# Nanobody mutations against a TNT domain-containing protein

The target was a TNT domain-containing protein from Arsukibacterium sp. MJ3: MKLGKQTSKRLTRKVDDVVWPPNRGFDGDSVPASLIPGAKIDRFGSPHGTFVSPDGTPFSARSLPASSANKPLNTYVVVKPIQVEAGNAAPWFNQPGGGIQFELPKTVQELVDSGHLK

The starting binder was a 123-residue nanobody (VHH): QVQLVESGGGLVQAGGSLRLSCAASGFTISTYNMGWYRQAPGKEREFVAAIDSGAIITYYADSVKGRFTISRDNAKNTVYLQMNSLKPEDTAVYYCAVLRRTRRIFDLQADYWGQGTQVTVSS

A model of the two together, with the target as the first chain:
């Protein structure tokens, strides 16, 4: 029985082995809080995530991967009260962190669709 | 001269509402986190509510969540506490406080206190 020719197709590993921070990126405890209508928050990149910061938080304080700095910074206004977990970003990705971060109960897009953000 | 002057306290029946005001003078509240605390006779002063300097977030003690609302009007240099569905357990002296800004959002350290306003809730 003849062995077939070896097929040399290079396996492409996904370059997604990012080591994410523990505790959902919070430095220590988070607290339940309420975002106030009229408040401005922002996020680098897509509206399909659940983490936002106060408008204008420095990039280095957010502890995001460096590639996130190349994404648009999108700003949203709170229309209806939103219950969040609030805390400080832990140092990670060679960034100092320490900025305030909010964990939303749903993605930004879902909250826009429900009229809580605009 | 730095002052915090609370007003709006009084006697109210259970289920009633009161609106407390805290007028600041001698400084501008716009860069400070502000809070309300209360002290019942024979008890330690306890946290009630806080609002950040930017009016982005509020947080409340569990005992008042859903019934009390803190707000601020920086143009009037004033903080408010709207108290609804009052209970006899809410009877206390209520103090307005200036909170020290720290690096951590949860580190509530008061630098200044008002004289307080009495709230009495009868059954």
């Amino acid at each position: 029985m003849k062995l077939g020719k070896q097929t040399s197709k290079r396996l492409t590993r996904k370059v997604d082995d990012v080591v994410w921070p523990p505790n959902r990126g919070f430095d220590g405890d988070s607290v339940p809080a309420s975002l106030i209508p009229g408040a401005k928050i922002d996020r680098f990149g897509s509206p399909h995530g659940t983490f936002v910061s106060p408008d204008g938080t420095p990039f280095s304080a957010r502890s995001l991967p460096a590639s996130s700095a190349n994404k648009p910074l999108n700003t949203y206004v709170v229309v209806k009260p939103i219950q969040v977990e609030a805390g400080n970003a832990a140092p990670w990705f060679n960034q100092p962190g320490g900025g305030i971060q909010f964990e939303l109960p749903k993605t930004v897009q879902e909250l826009v669709d429900s009229g809580h953000l605009k | 001269q730095v002052q915090l002057v609370e007003s709006g306290g009084g006697l109210v029946q259970a289920g009633g509402s009161l609106r407390l005001s805290c007028a600041a003078s001698g400084f501008t509240i716009s860069t400070y986190n502000m809070g309300w605390y209360r002290q019942a006779p024979g008890k330690e002063r306890e946290f009630v509510a806080a609002i950040d300097s930017g009016a982005i977030i509020t947080y409340y003690a569990d005992s008042v969540k859903g019934r009390f609302t803190i707000s601020r009007d920086n143009a009037k240099n004033t903080v408010y506490l709207q108290m609804n569905s009052l209970k006899p357990e809410d009877t206390a002296v209520y103090y307005c406080a200036v909170l020290r800004r720290t690096r951590r959002i949860f580190d509530l350290q008061a630098d200044y206190w008002g004289q307080g306003t009495q709230v009495t809730v009868s059954s």

The site comprised target strand residues including Ala33, Ser34, Leu35, Ala86, Asn88, Ile100 and Phe102, together with loop residues such as Asp27 and Ile36. In the starting design, the binder's CDR2 loop lay along target residues 33–36, while CDR3 reached Asp27 and residues 86–88. Numbering is sequential along each chain and follows no antibody scheme.

All structures and effects were computed, and none was measured experimentally. Each round tested a binder mutation against the reference, the best design up to that point.

## 1. Ala55Leu

Ala55Leu left predicted affinity essentially unchanged. Both side chains at this CDR2 position only grazed target Ile36 and Ala39, so the extra bulk found no new packing. Ala55 was retained.

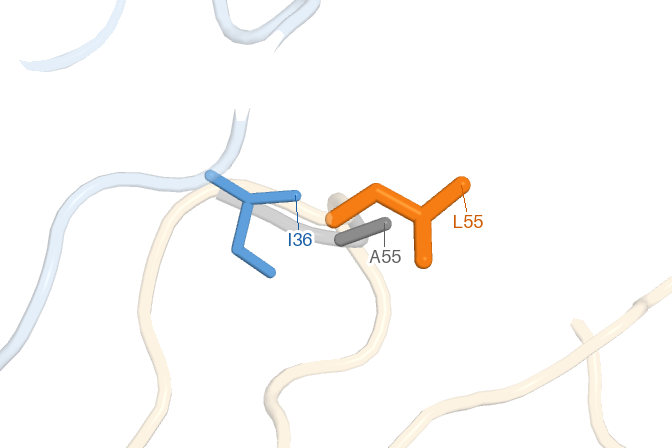
Ala55Leu near target Ile36, with the old side chain in gray, the new one in orange and the target in blue. Each close-up shows one of several predicted models, with close polar atoms joined by dashes; the text counts only contacts that most of the models share.

## 2. Ile56Leu

With Ile56Leu in CDR2, the modelled interaction was about as strong as before. Leucine kept both the main-chain hydrogen bond with target Ile36 and the packing against Ala39, Pro54 and Phe102. This nonpolar patch apparently accepted either isomer, and Ile56 stayed.

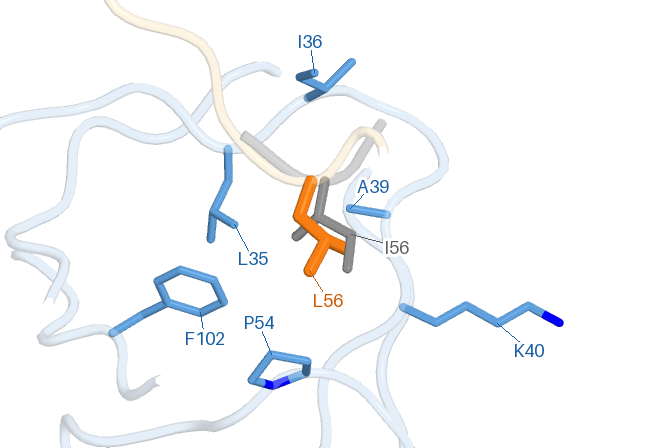
Ile56Leu beside target Ile36, Ala39, Pro54 and Phe102.

## 3. Tyr59Ile

The Tyr59Ile variant was predicted to bind better. The CDR2 tyrosine had only brushed target Pro32, whereas isoleucine packed against Ala33. A compact, branched side chain may have fitted this stretch of strand more closely than the ring did. The variant became the reference.

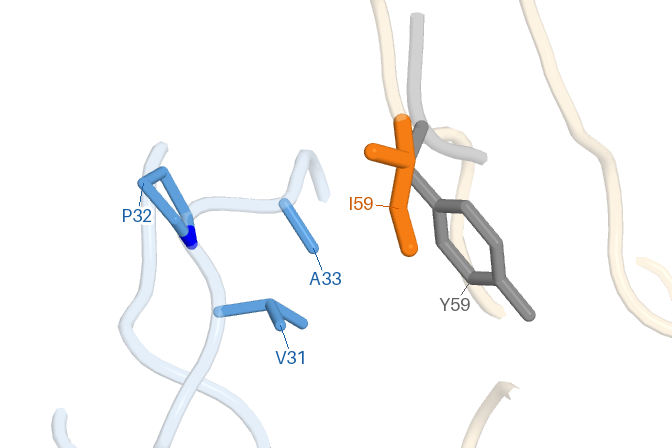
Tyr59Ile alongside target Val31, Pro32 and Ala33.

## 4. Ile56Ser

Predicted affinity fell sharply with Ile56Ser. The main-chain hydrogen bond with target Ile36 survived, but packing against Ala39, Pro54 and Phe102 disappeared. The small, polar serine probably left that hydrophobic surface uncovered, and the mutation was dropped.

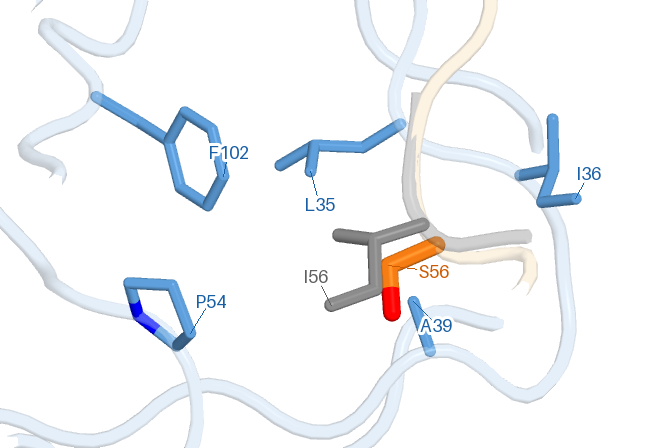
Ile56Ser facing target Ile36, Ala39, Pro54 and Phe102.

## 5. Arg104Asn

Arg104Asn, in CDR3, was expected to make little difference to affinity. Arginine had donated hydrogen bonds to the backbone of target Asp27 and Asp29, while the shorter asparagine bonded to Asn88. The new polar contact may have offset those lost. Arg104 was kept.

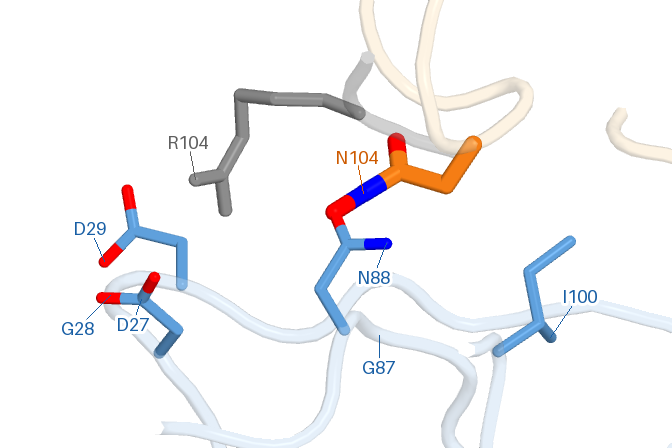
Arg104Asn among target Asp27, Asp29 and Asn88.

## 6. Arg103Asp

Arg103Asp produced no clear change in predicted affinity. This CDR3 residue bonded to target Asn88 through its own backbone both before and after, which may explain why reversing its charge was tolerated. The neighboring Arg104 gained a salt bridge with target Asp27, but the reference was not displaced.

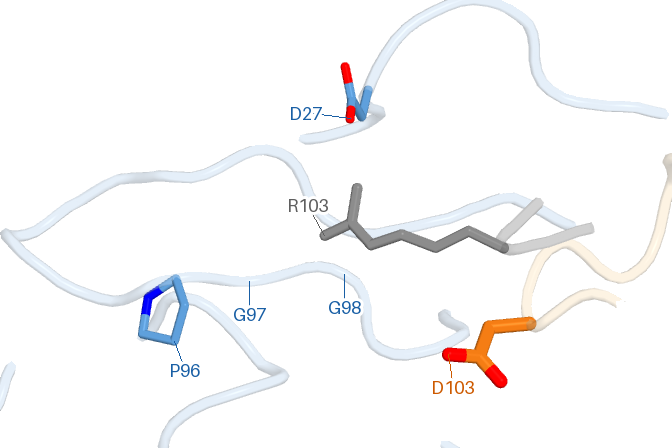
Arg103Asp with target Asp27, Pro96, Gly97 and Gly98.

## 7. Arg104Lys

The Arg104Lys variant was predicted to bind about as well as the reference. Lysine preserved the positive charge but lost the hydrogen bonds to the backbone of target Asp27 and Asp29, making only marginal contact with Asp29 and Asn88. Those bonds seemed dispensable in this reference, which was left as it was.

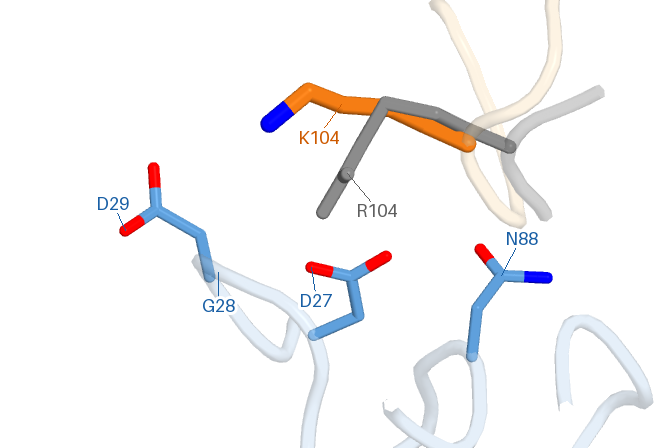
Arg104Lys near target Asp27, Asp29 and Asn88.

## 8. Ile57Glu

Ile57Glu was expected to reduce affinity greatly. The CDR2 isoleucine had packed against target Ala33, Ser34, Leu35 and Phe102, but the glutamate variant could not be placed reliably on the target, so its contacts were unknown. Burying a carboxylate on this largely nonpolar surface would plausibly be costly. The mutation was discarded.

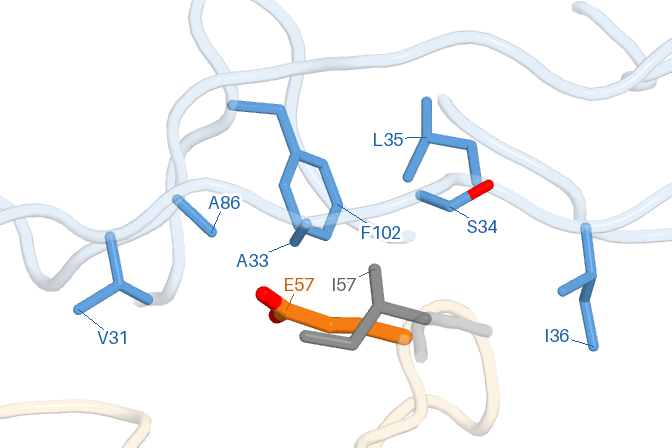
Ile57Glu shown with target Ala33, Ser34, Leu35 and Phe102.

## 9. Ile56Ala

With Ile56Ala, the modelled interaction became much weaker. Like serine, alanine held the main-chain bond with target Ile36 but no longer packed against Ala39, Pro54 or Phe102. Because alanine is nonpolar, lost side-chain volume was the likelier explanation in both cases. Ile56 remained.

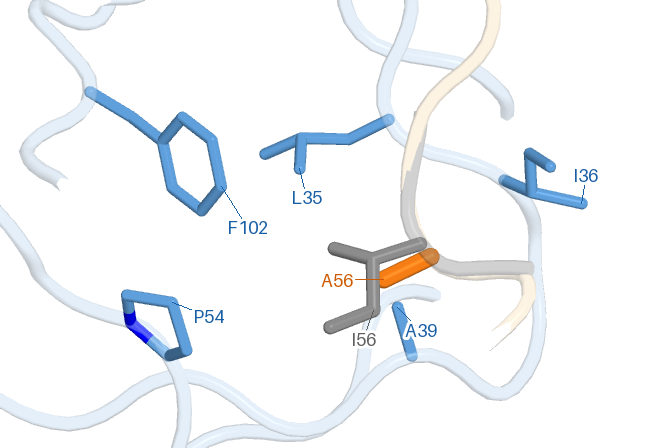
Ile56Ala opposite target Ile36, Ala39, Pro54 and Phe102.

## 10. Ile57Leu

Ile57Leu held predicted affinity roughly level. Leucine still packed against target Ala33, Leu35 and Phe102, though no longer against Ser34, and binder Thr58 gained a hydrogen bond to the Ser34 backbone. Similar hydrophobic coverage probably accounted for the result, and the reference stood.

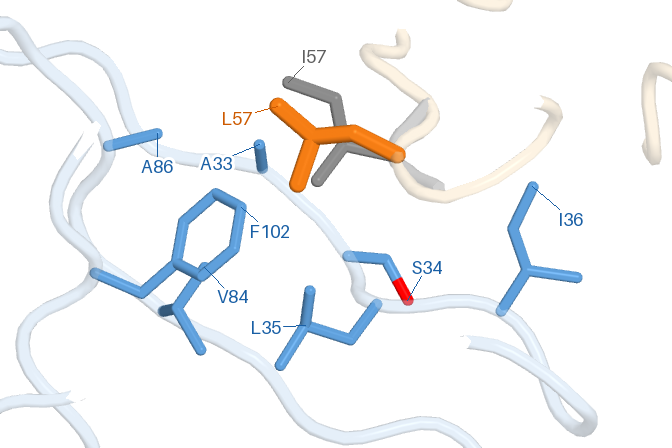
Ile57Leu against target Ala33, Ser34, Leu35 and Phe102.

## 11. Ile57Tyr

Predicted affinity rose with Ile57Tyr. Tyrosine kept the packing against target Ala33 and Phe102, gave up Ser34 and Leu35, and reached Ile100. Elsewhere, binder Arg104 formed a salt bridge with target Asp27, and binder Ile59 lost its packing against Ala33. The aromatic ring may have suited the surface around Phe102, although these other shifts could also have contributed. The mutation was carried forward with Tyr59Ile.

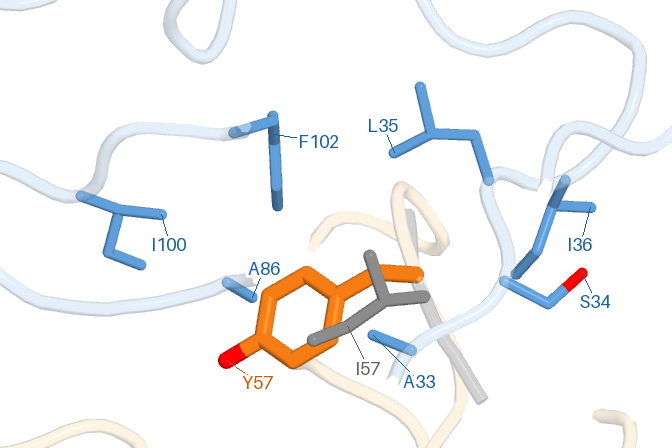
Ile57Tyr beside target Ala33, Ile100 and Phe102.

## 12. Phe106Ser

The Phe106Ser variant was expected to be a stronger binder. The CDR3 phenylalanine had packed against target Asp29 and Val31, which serine scarcely reached. Binder Arg104 gained packing against Asp27, while binder Tyr57 lost its contact with Ile100. These contacts did not clearly explain the gain, though removing a bulky ring beside the acidic loop may have let CDR3 settle more favorably. This variant became the reference.

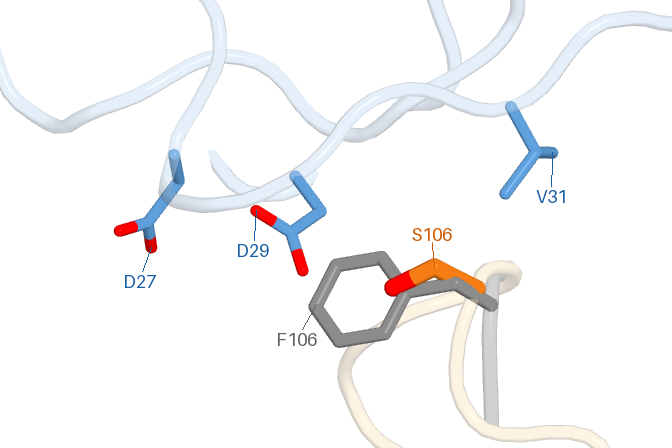
Phe106Ser near target Asp27, Asp29 and Val31.

## 13. Arg104Gln

The Arg104Gln variant was predicted to bind far worse. In this reference, arginine packed against target Asp27, bonded to its backbone and formed a salt bridge with it. The glutamine variant yielded no trustworthy model of the complex.

Loss of charge alone was an incomplete explanation, since neutral asparagine had been tolerated in round 5. That earlier reference lacked the salt bridge, however, so the interface may since have come to depend more on arginine. Arg104 was retained.

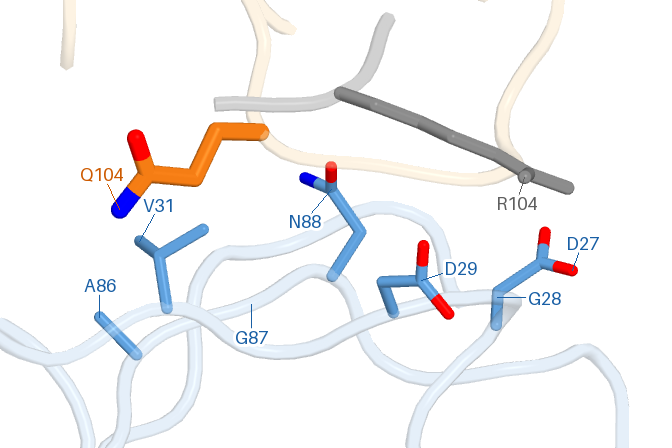
Arg104Gln shown with target Asp27, Gly28, Asp29 and Asn88.

## 14. Thr58Leu

Thr58Leu, in CDR2, left the modelled interaction about the same. Leucine preserved the main-chain pairing with target Ser34 and the packing against Ile36, but lacked threonine's side-chain hydrogen bond to the Ser34 backbone. Binder Ser106 gained packing against target Asp29. The hydroxyl appeared inessential, and the reference did not change.

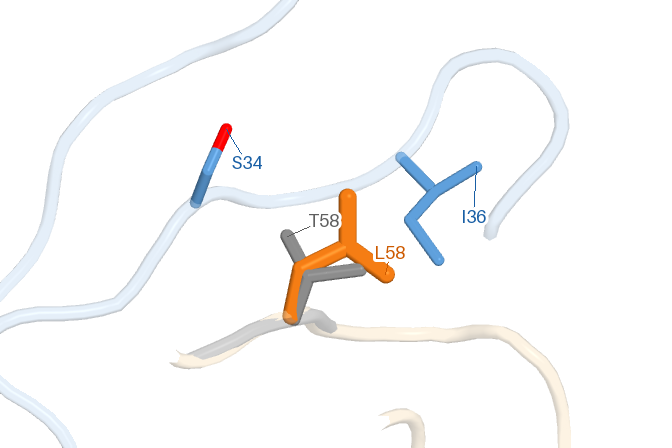
Thr58Leu next to target Ser34 and Ile36.

## 15. Thr58Ser

Predicted affinity was largely unaffected by Thr58Ser. Serine also lost the side-chain bond to target Ser34, while keeping the main-chain bond and the contact with Ile36. Tolerance of both larger and smaller residues suggested that this position acted mainly through its backbone. Thr58 stayed.

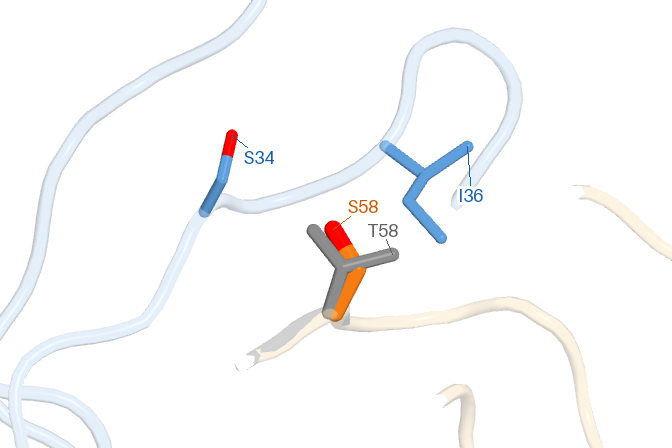
Thr58Ser next to target Ser34 and Ile36.

## 16. Ile105Pro

Ile105Pro, in CDR3, was expected neither to enhance nor to reduce affinity appreciably. Proline maintained the packing against target Ala86, Gly87 and Ile100, but lost the backbone hydrogen bond to Asn88, consistent with its lack of an amide hydrogen. Binder Ile59 and Ser106 gained packing against target Ala33 and Val31, respectively, while Arg104 lost its packing against Asp27. These changes may have balanced out, and Ile105 was kept.

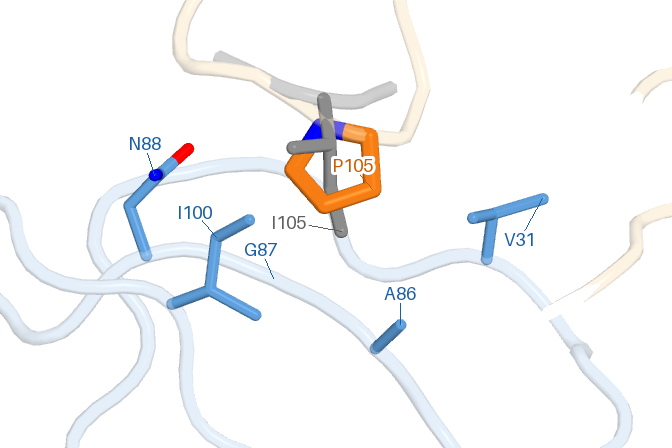
Ile105Pro against target Ala86, Gly87, Asn88 and Ile100.

## 17. Ala55Phe

The Ala55Phe variant was predicted to bind much like the reference. Like alanine, the ring made only glancing contact with target Ile36 and Ala39, suggesting that this position lay at the edge of the interface. The mutation was not adopted.

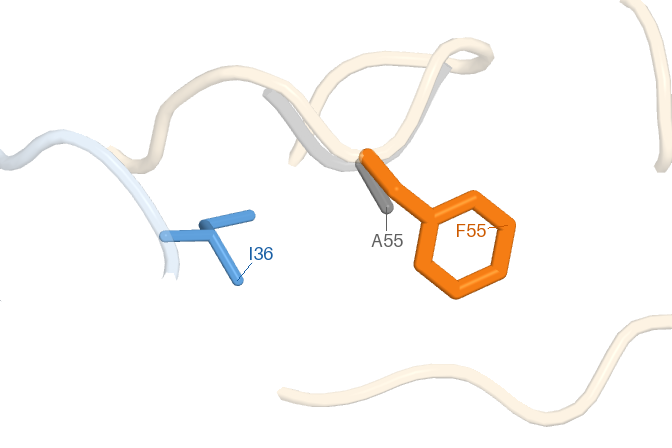
Ala55Phe near target Ile36.

## Final design

The best design overall came from round 12, combined Tyr59Ile, Ile57Tyr and Phe106Ser, and was predicted to bind far better than the start: QVQLVESGGGLVQAGGSLRLSCAASGFTISTYNMGWYRQAPGKEREFVAAIDSGAIYTIYADSVKGRFTISRDNAKNTVYLQMNSLKPEDTAVYYCAVLRRTRRISDLQADYWGQGTQVTVSS

Its interface was modelled with confidence. In the final model, binder Tyr57 packed against target Phe102 and binder Ile59 against Val31, so some contacts seen when these mutations were introduced had shifted.

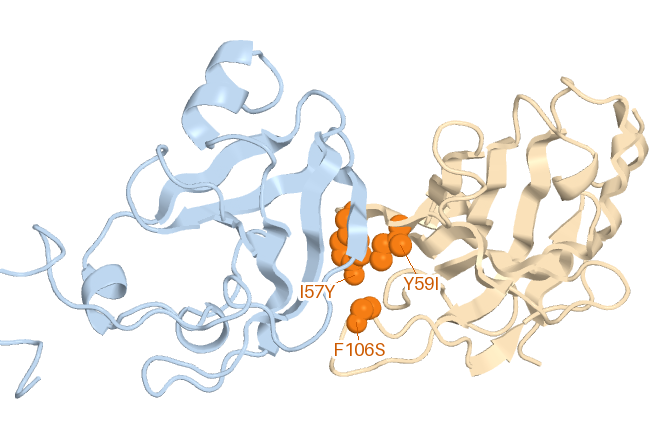
The final complex, with the target in pale blue, the binder in pale orange and side chains that differ from the start as orange spheres.

## What the predictions favor

The predictions favor a CDR2 that pairs its backbone with target Ser34 and Ile36 and covers the adjacent nonpolar surface. Binder position 56 needs a sizable hydrophobic side chain, isoleucine or leucine, over target Ala39, Pro54 and Phe102. At position 57, tyrosine against Phe102 is preferred to either of those residues, while position 59 favors isoleucine over tyrosine.

In CDR3, the models favor keeping Arg104 against target Asp27, a nonpolar residue at 105 over Ala86, Gly87 and Ile100, and serine over phenylalanine at 106. Binder positions 55, 58 and 103 tolerated the mutations tested without a predicted gain. The changes to avoid are small residues at 56, glutamate at 57 and, in the final design, glutamine at 104.